# An antibody Fv against a Bacillus AbrB/MazE/SpoVT family protein

The target is an AbrB/MazE/SpoVT family DNA-binding domain-containing protein from Bacillus.

Target sequence: MTIIKKIDKNGQITIPKDMLRELNFKDGLFVSVYRRQHLIIIEQKVNDAVSQCVLRNGRVSVPVELRYLLKIDNFTRLEVNVCLSTQKVFIKPLLQ

Starting Fv, numbered sequentially along each chain: VH: EVQLQQSGAELVRPGALVKLSCKASGFTFTDYSIHWVKQRPEQGLELIGWINPGNGRTIYDPKFQDKASITADTSSNTAYLQLSSLTSEDTAVYYCARDKDIPLGYWGQGTTLTVSS VL: DIKMTQSPSSMSASLGESVTITCKASRDIARVLSWYQQKPWKSPKTLIYYASYLDDGVPSRFSGSGSGQDYSLTISSLESDDTATYYCLQLLSKLPTFGSGTKLELK

Here is the predicted structure of the unmutated complex.
């Protein structure tokens, strides 16, 4: 089943609580948020992080550069999925 | 350069125990999960399980739960696959693999295990 | 456990043709699926991730598609170098599982 989210007015996306629980991602975690082609990837901060954000109240900021490059606004539908074994969150902007 | 260097070929007898190694270099070992994959001759790929070396968590395919033990030694940056009570069905090539910015983007060269009576 | 049913198990095709390999998951895997190419005596190589995105250096004649339970890999304009076995891998669950593989031979 596909989980659909949108960016809020502050440029943040809410990660579903059940995905956070499965990943064991807790409030205050630093995460890397970066792009591969038209896909946004979020993972726990590693030593070579490209962009750092903090997970707070289930929310992660999507950097302005990524929103510009992927043409994401407040109406853009975002498909959210997780790969548990590699602990990555995948976010795919959907065409309208 | 990211490398996963696996131990050499093993020839062992049925009933024995073997421990295969996968030495990591070119990255922070504790930051990435290591997956172990089995491939029997002329057969497909099977995931045995994976370990997160940063916290020691392991997940196994139930098929391998009583056969395999996956461990990691952070002091030597090495993941291990231990196989017990060996039979001819354990004859296979065993790979270790790590994610890249895409899943399972780096693979070791494989270790051939032969179990012979 | 998520079972991956891959078909066909083997196939032959001619240079320049287009072929499609399919994987069906036992439940919705939400596009969290990769495709690998394995040549004899070599480790697998990633072709496609998240159902449709090409890994770096993979020729554009490879393409992936699908959603829900049904996924496919298409290889257009086949070249002799495409002789290999192809595998899908679902990565949604805690335990990733491979398809059984498709051996592709060129005539």
């Amino acid at each position: 089943m596909t989980i659909i989210k949108k960016i809020d007015k502050n440029g943040q996306i809410t990660i579903p609580k059940d995905m956070l629980r499965e990943l064991n991602f807790k409030d205050g975690l630093f995460v890397s948020v970066y792009r591969r082609q038209h896909l946004i990837i979020i993972e726990q901060k590693v030593n070579d992080a490209v962009s750092q954000c903090v997970l707070r109240n289930g929310r992660v900021s999507v950097p302005v550069e990524l929103r510009y490059l992927l043409k994401i606004d407040n109406f853009t539908r975002l498909e959210v999925n997780v790969c548990l074994s590699t602990q990555k969150v995948f976010i795919k902007p959907l065409l309208q | 350069e990211v490398q996963l260097q696996q131990s050499g070929a093993e020839l062992v007898r049925p009933g024995a125990l073997v421990k295969l190694s996968c030495k990591a270099s070119g990255f922070t070992f504790t930051d990435y999960s290591i997956h172990w994959v089995k491939q029997r001759p002329e057969q497909g790929l099977e995931l045995i399980g994976w370990i997160n070396p940063g916290n020691g968590r392991t997940i196994y395919d139930p098929k391998f739960q009583d056969k395999a033990s996956i461990t990691a030694d952070t002091s030597s940056n090495t993941a291990y696959l231990q196989l017990s009570s060996l039979t001819s069905e354990d004859t296979a090539v065993y790979y270790c693999a790590r994610d890249k910015d895409i899943p399972l983007g780096y693979w070791g060269q494989g270790t051939t295990l032969t179990v012979s009576s | 456990d998520i079972k991956m049913t891959q078909s066909p198990s083997s196939m032959s095709a001619s240079l320049g043709e287009s072929v499609t390999i399919t994987c069906k998951a036992s439940r919705d895997i939400a596009r969290v699926l990769s495709w690998y190419q394995q040549k004899p005596w070599k480790s697998p190589k990633t072709l496609i991730y998240y159902a449709s995105y090409l890994d770096d250096g993979v020729p554009s004649r490879f393409s992936g598609s699908g959603s829900g339970q049904d996924y496919s890999l298409t290889i257009s304009s086949l070249e002799s170098d495409d002789t290999a076995t192809y595998y899908c891998l679902q990565l949604l669950s805690k335990l990733p599982t491979f398809g059984s593989g498709t051996k592709l031979e060129l005539k």

All structures and effects on binding described here are computed predictions, not measurements.

## CDR-H3, CDR-L2 and their neighbours

The first variant combines VH S33F + VL Y50F. In the starting design, which serves as the reference, VH Ser33 hydrogen-bonds to the backbone of target Ser85. VL Tyr50 lies against target Leu39, Asn81, Phe90 and Lys92 and hydrogen-bonds to Glu79 and Asn81. The variant ranks far worse and cannot be placed reliably on the target. Both substitutions remove a hydroxyl and one adds considerable bulk, so either could be responsible.

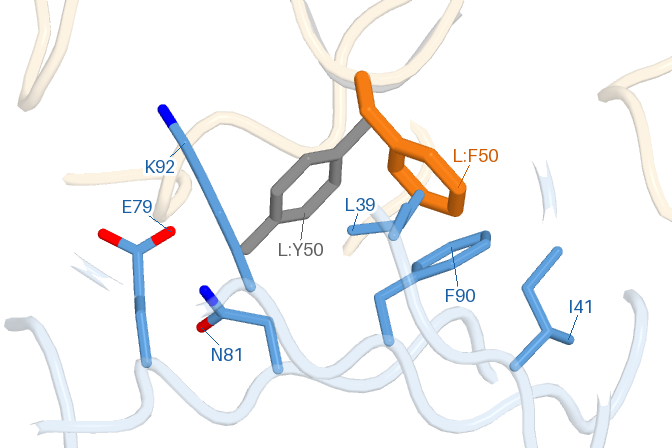
VL Y50F, overlaid on the earlier design's pose near target Leu39, Glu79, Asn81 and Phe90, with the old side chain gray, the new one orange and target residues blue. Dashes in these pictures mark polar contacts in a single prediction; the text goes by what most predictions agree on, which may be fewer bonds.

VH P103E replaces a CDR-H3 proline that rests on target Phe90. Predicted affinity increases greatly, and this variant becomes the reference. The glutamate forms a salt bridge with target Arg36, and the pose shifts, bringing VH Asp31 into a salt bridge with target Lys45. Better charge pairing is a likely cause, although removing the proline may also let the loop settle differently.

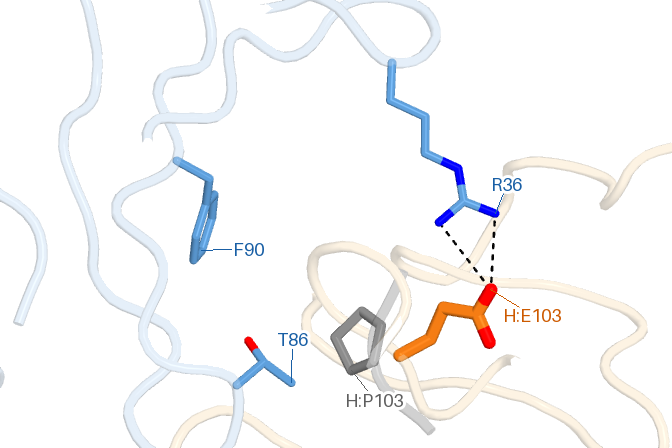
VH P103E with target Arg36, Thr86 and Phe90.

Next comes VH D101N + VL Y50R. VH Asp101 pairs with target Arg36, hydrogen-bonds to Tyr34 and touches Ile41, while VL Tyr50 covers target Leu39, Phe90 and Lys92. The pair ranks far worse, and its binding mode is uncertain. Asparagine cannot keep the salt bridge, and arginine would bring positive charge to a partly hydrophobic patch beside a lysine. Both are plausible costs.

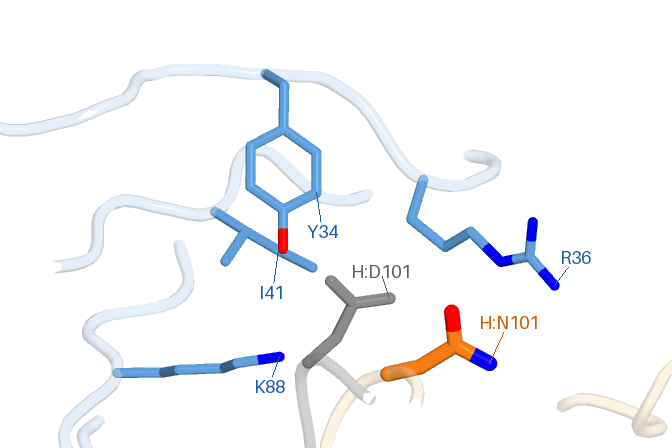
VH D101N with target Tyr34, Arg36, Ile41 and Lys88.

VL Y49D alters a framework tyrosine that leans on target Arg36 and hydrogen-bonds to both it and Gln37. Predicted affinity decreases, even though the aspartate makes its own salt bridge to Arg36. With acidic partners already around that arginine, another probably adds less than the aromatic ring provided.

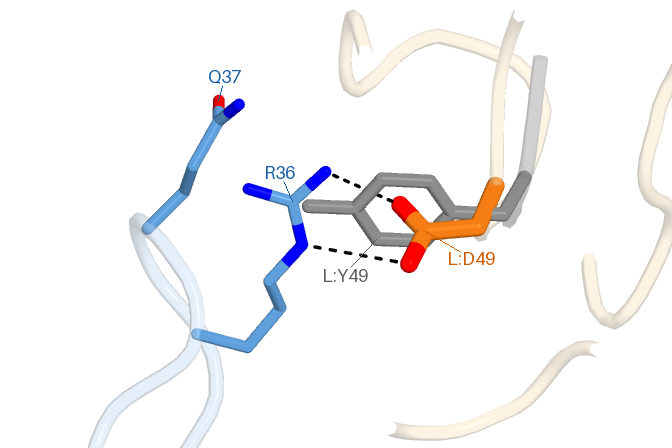
VL Y49D with target Arg36 and Gln37.

In VH E103Y + VL Y50L, the residues exchanged are the glutamate paired with target Arg36 and the tyrosine over Leu39, Phe90 and Lys92. This variant ranks far worse. VH Tyr103 finds no lasting partner, and VL Leu50 reaches only target Leu39. The lost salt bridge and the smaller hydrophobic footprint may both contribute.

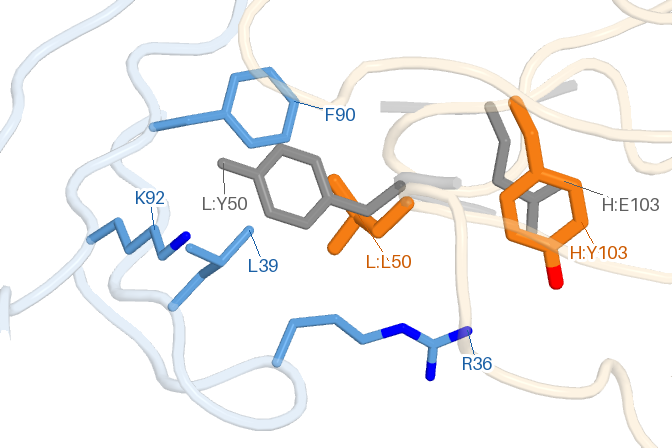
VL Y50L and VH E103Y with target Arg36, Leu39, Phe90 and Lys92.

VH D99E + VL L92Y lengthens an aspartate that contacts target Thr86 and pairs with Lys88, and enlarges a CDR-L3 leucine that only grazes target Asn81 through Leu84. The result ranks worse. VH Glu99 reaches both target Lys45 and Lys88, and VL Tyr92 lies against target Met1 and hydrogen-bonds to its backbone. However, VH Asp31 loses its salt bridge to Lys45, so the new contacts may come at the expense of existing ones.

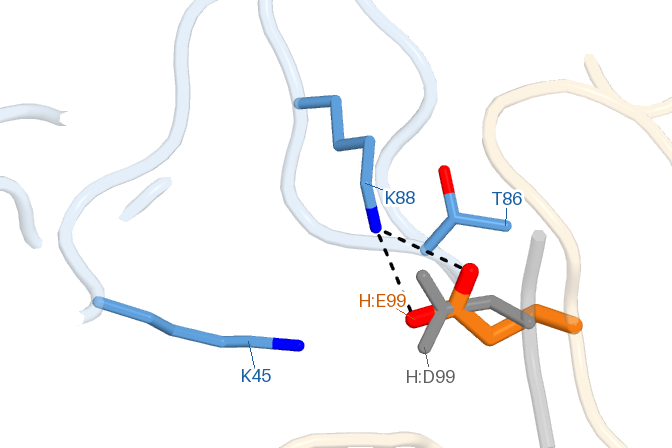
VH D99E with target Lys45, Thr86 and Lys88.

VL Y50G + Y53R removes two CDR-L2 rings: Tyr50, on target Leu39, Phe90 and Lys92, and Tyr53, on target Gln37 and Leu39. Predicted affinity decreases sharply, and no dependable complex emerges. Together the substitutions would strip the aromatic cover from Leu39, which may explain the loss.

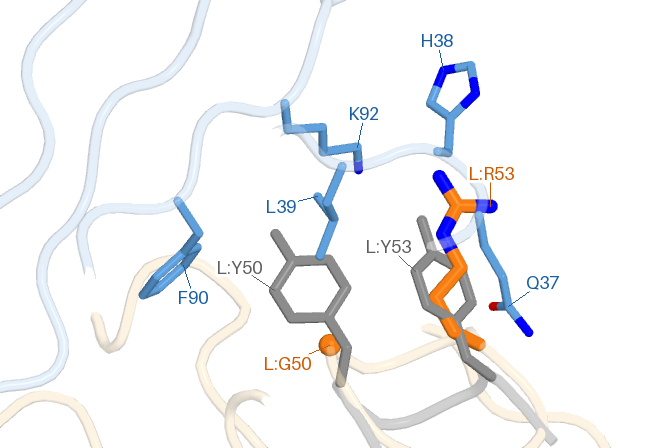
VL Y53R and Y50G with target Gln37, Leu39, Phe90 and Lys92.

VH T30S + D99Y changes a CDR-H1 threonine that hydrogen-bonds to target Gln44 and Asn47, along with the aspartate paired with target Lys88. It ranks far worse, leaving the position of the Fv in doubt. Serine keeps a hydroxyl, so suspicion falls on the bulky, uncharged tyrosine, although neither substitution is tested alone.

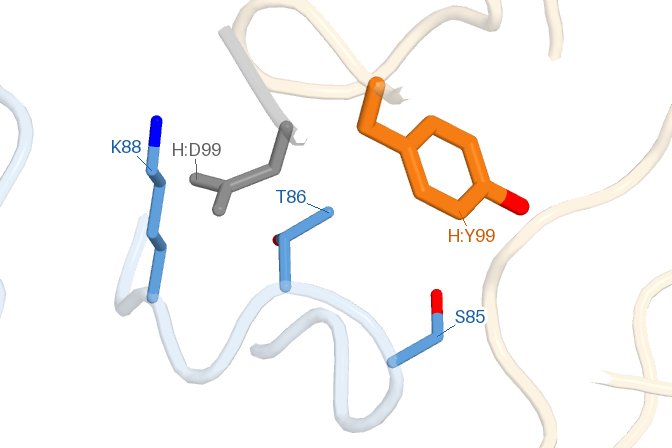
VH D99Y with target Ser85, Thr86 and Lys88.

VH K100E reverses the charge of a lysine that lies against the similarly charged target Arg36 and hydrogen-bonds to it through the main chain. Predicted affinity decreases greatly, and the variant adopts no clear pose. Simple charge matching would suggest a gain, but the loop already carries VH Asp99, Asp101 and Glu103. The lysine may offset their mutual repulsion, which another acid would aggravate.

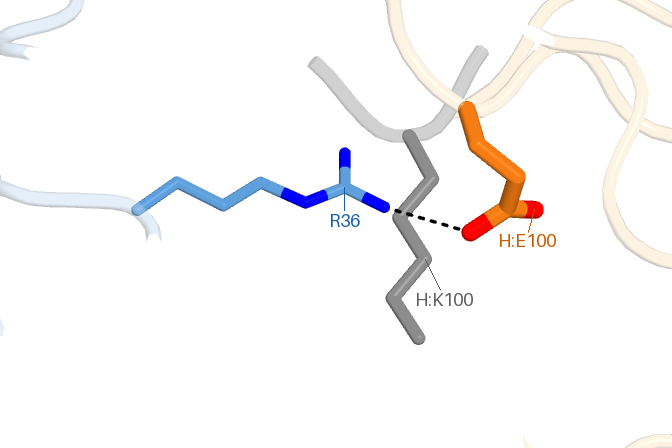
VH K100E with target Arg36.

## CDR-L1 and the surrounding contacts

VL A30Q + L95I replaces a CDR-L1 alanine that just brushes target Asn81 and a CDR-L3 leucine with no persistent target contact. The variant ranks better and takes over as the reference. VL Gln30 lies along target Met1 and Thr2 and hydrogen-bonds to Asn81 and the Met1 backbone. VL Ile95 only skims target Ser85, although nearby VL Leu91 gains main-chain hydrogen bonds to that serine. The long, polar glutamine seems well suited to reaching the target's N-terminus, but the gain belongs to the pair.

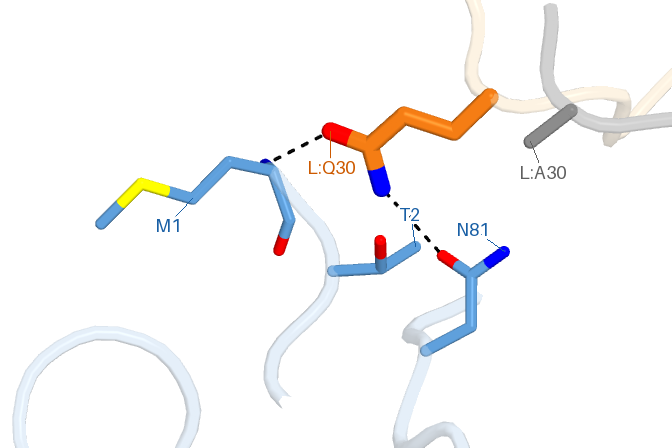
VL A30Q with target Met1, Thr2 and Asn81.

VH G54W + VL Y49W puts tryptophans in place of a CDR-H2 glycine at the edge of target Val46 and the framework tyrosine on target Arg36 and Gln37. Predicted affinity is essentially unchanged, and the reference stays. VH Trp54 rests on target Val46, while VL Trp49 contacts Arg36 and Leu39 but lacks the hydrogen bond to Gln37. Set beside the aspartate result, this suggests that VL position 49 prefers a ring, though the two substitutions could offset each other.

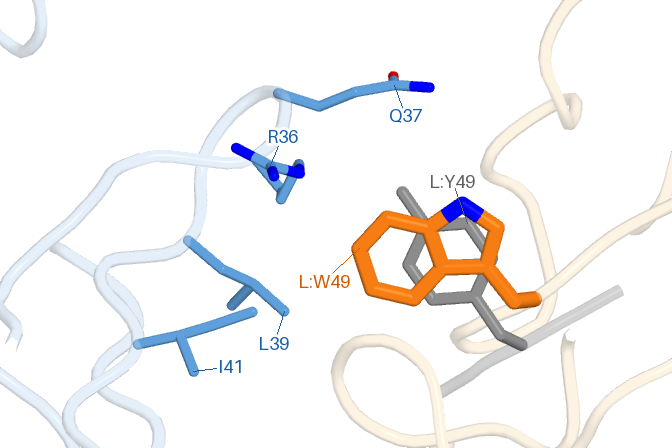
VL Y49W with target Arg36, Gln37, Leu39 and Ile41.

VH L104F + VL L54A exchanges two leucines, the first scarcely in contact with target Thr86 and the second hydrogen-bonded through its backbone to target Gln37. The combination ranks worse. VH Phe104 makes no stable target contact, and VL Ala54 loses the hydrogen bond. Since alanine has the same main-chain groups, the effect is probably indirect, perhaps through the way these side chains support their loops.

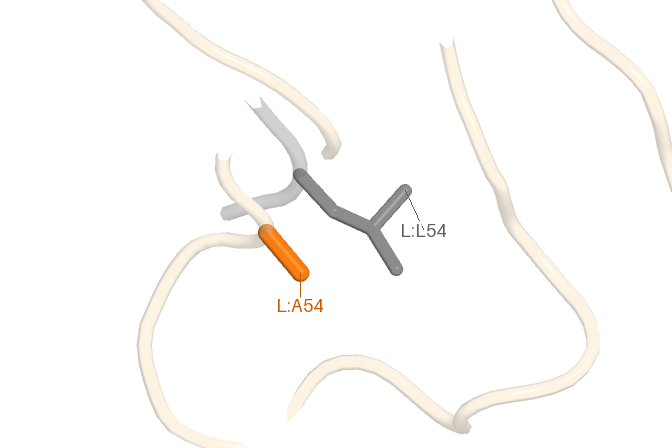
VL L54A, with no target residue close enough to be drawn.

VH S33T adds a methyl group to a serine that now has only marginal contact with target Ser85 and Thr86. It ranks about the same and is not retained. The threonine hydrogen-bonds to the Ser85 backbone and touches target Thr86 and Gln87, while VH Lys100 loses contact with target Arg36. Gains and losses may simply cancel.

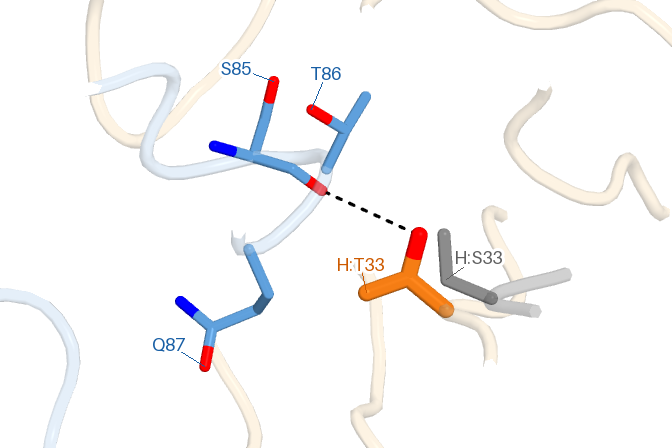
VH S33T with target Ser85, Thr86 and Gln87.

VH K100E + VL Q30A alters the lysine beside target Arg36 and the glutamine that spans target Met1, Thr2 and Asn81. Predicted affinity decreases steeply. VH Glu100 keeps the main-chain hydrogen bond to Arg36 but forms no salt bridge, and VL Ala30 retains only a main-chain bond to Asn81. Because K100E alone is very costly in the earlier reference, this result cannot establish the value of the glutamine.

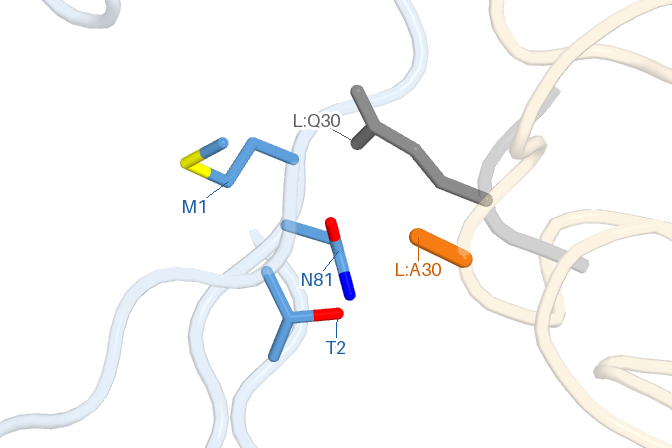
VL Q30A with target Met1, Thr2 and Asn81.

## CDR-L2 and CDR-L3

VL Y53F removes the hydroxyl from a tyrosine lying on target Leu39. The ranking hardly moves, and the reference is kept. Phenylalanine preserves the Leu39 contact and also touches target Lys92, suggesting that the hydroxyl contributes little here.

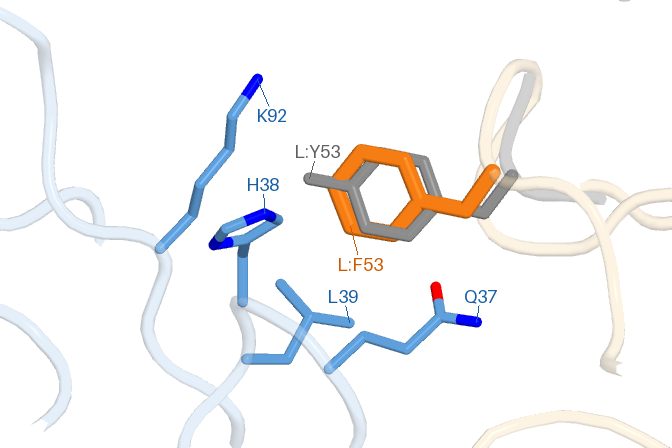
VL Y53F with target Gln37, His38, Leu39 and Lys92.

VL K94Y replaces a CDR-L3 lysine that sits against target Leu84. This variant ranks worse. The tyrosine keeps that contact and hydrogen-bonds to the backbone of target Glu22, but VL Leu91 loses its main-chain bonds to target Ser85, and VL Val32 leaves target Cys83. The ring may nudge CDR-L3 out of a more valuable backbone pairing.

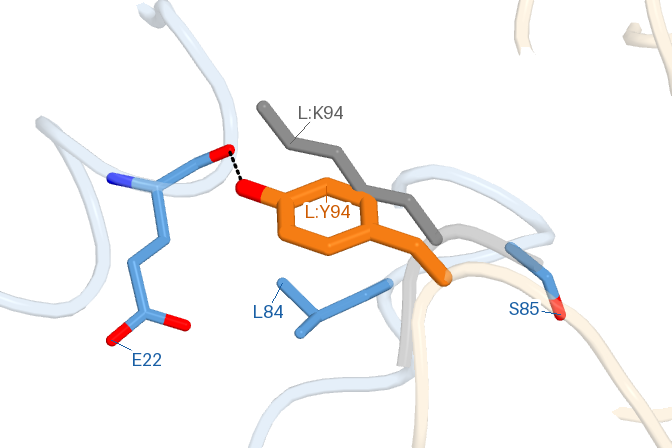
VL K94Y with target Glu22, Leu84 and Ser85.

VL A51T + P96A changes a CDR-L2 alanine with no sustained target contact and a CDR-L3 proline resting on target Ser85. Predicted affinity increases, making this the new reference. VL Ala96 hydrogen-bonds to Ser85 through its backbone, plausibly using the amide hydrogen that proline lacks. VL Thr51 stays off the target, but its neighbour VL Tyr50 regains a hydrogen bond to target Asn81, so either substitution may help.

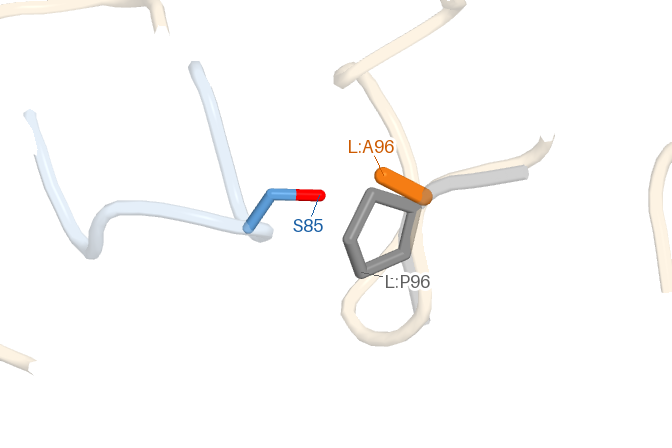
VL P96A with target Ser85.

## The interface as a whole

The best design carries VH P103E and VL A30Q + A51T + L95I + P96A. It ranks far better than the starting Fv, and its interface is predicted with confidence.

Final sequence: VH: EVQLQQSGAELVRPGALVKLSCKASGFTFTDYSIHWVKQRPEQGLELIGWINPGNGRTIYDPKFQDKASITADTSSNTAYLQLSSLTSEDTAVYYCARDKDIELGYWGQGTTLTVSS VL: DIKMTQSPSSMSASLGESVTITCKASRDIQRVLSWYQQKPWKSPKTLIYYTSYLDDGVPSRFSGSGSGQDYSLTISSLESDDTATYYCLQLLSKIATFGSGTKLELK

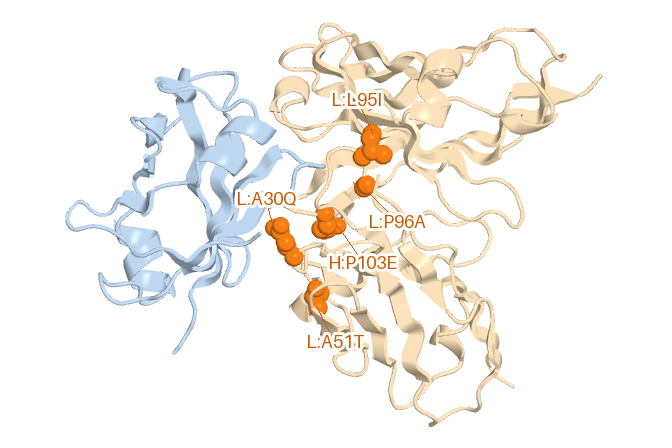
The final complex, with the target pale blue, the binder pale orange and side chains that differ from the start shown as orange spheres.

The predictions favor well-placed acids facing the target's basic residues. VH Asp101, VH Glu103 and VL Asp55 pair with target Arg36, VH Asp99 with Lys88, and VH Asp31 with Lys45. Of these, VH Glu103 has the clearest support, from a single substitution.

They also favor aromatic side chains at VL positions 49, 50 and 53, over target Arg36, Leu39 and Phe90. Position 53 accepts phenylalanine, whereas every variant lacking VL Tyr50 ranks far worse, though always with a second substitution present. At the target's 84–85 loop, the preferred arrangement is main-chain hydrogen bonding from CDR-L3, with alanine at VL 96, while glutamine at VL 30 reaches target Met1 and Asn81. Both of these residues are supported only as parts of pairs.

The changes to avoid, on these predictions, are further acids at VH 100 or VL 49, tyrosine at VL 94 and, less certainly, larger side chains at VH 99. An added salt bridge or hydrogen bond appears worthwhile only when the surrounding loops can keep their own fit to the target.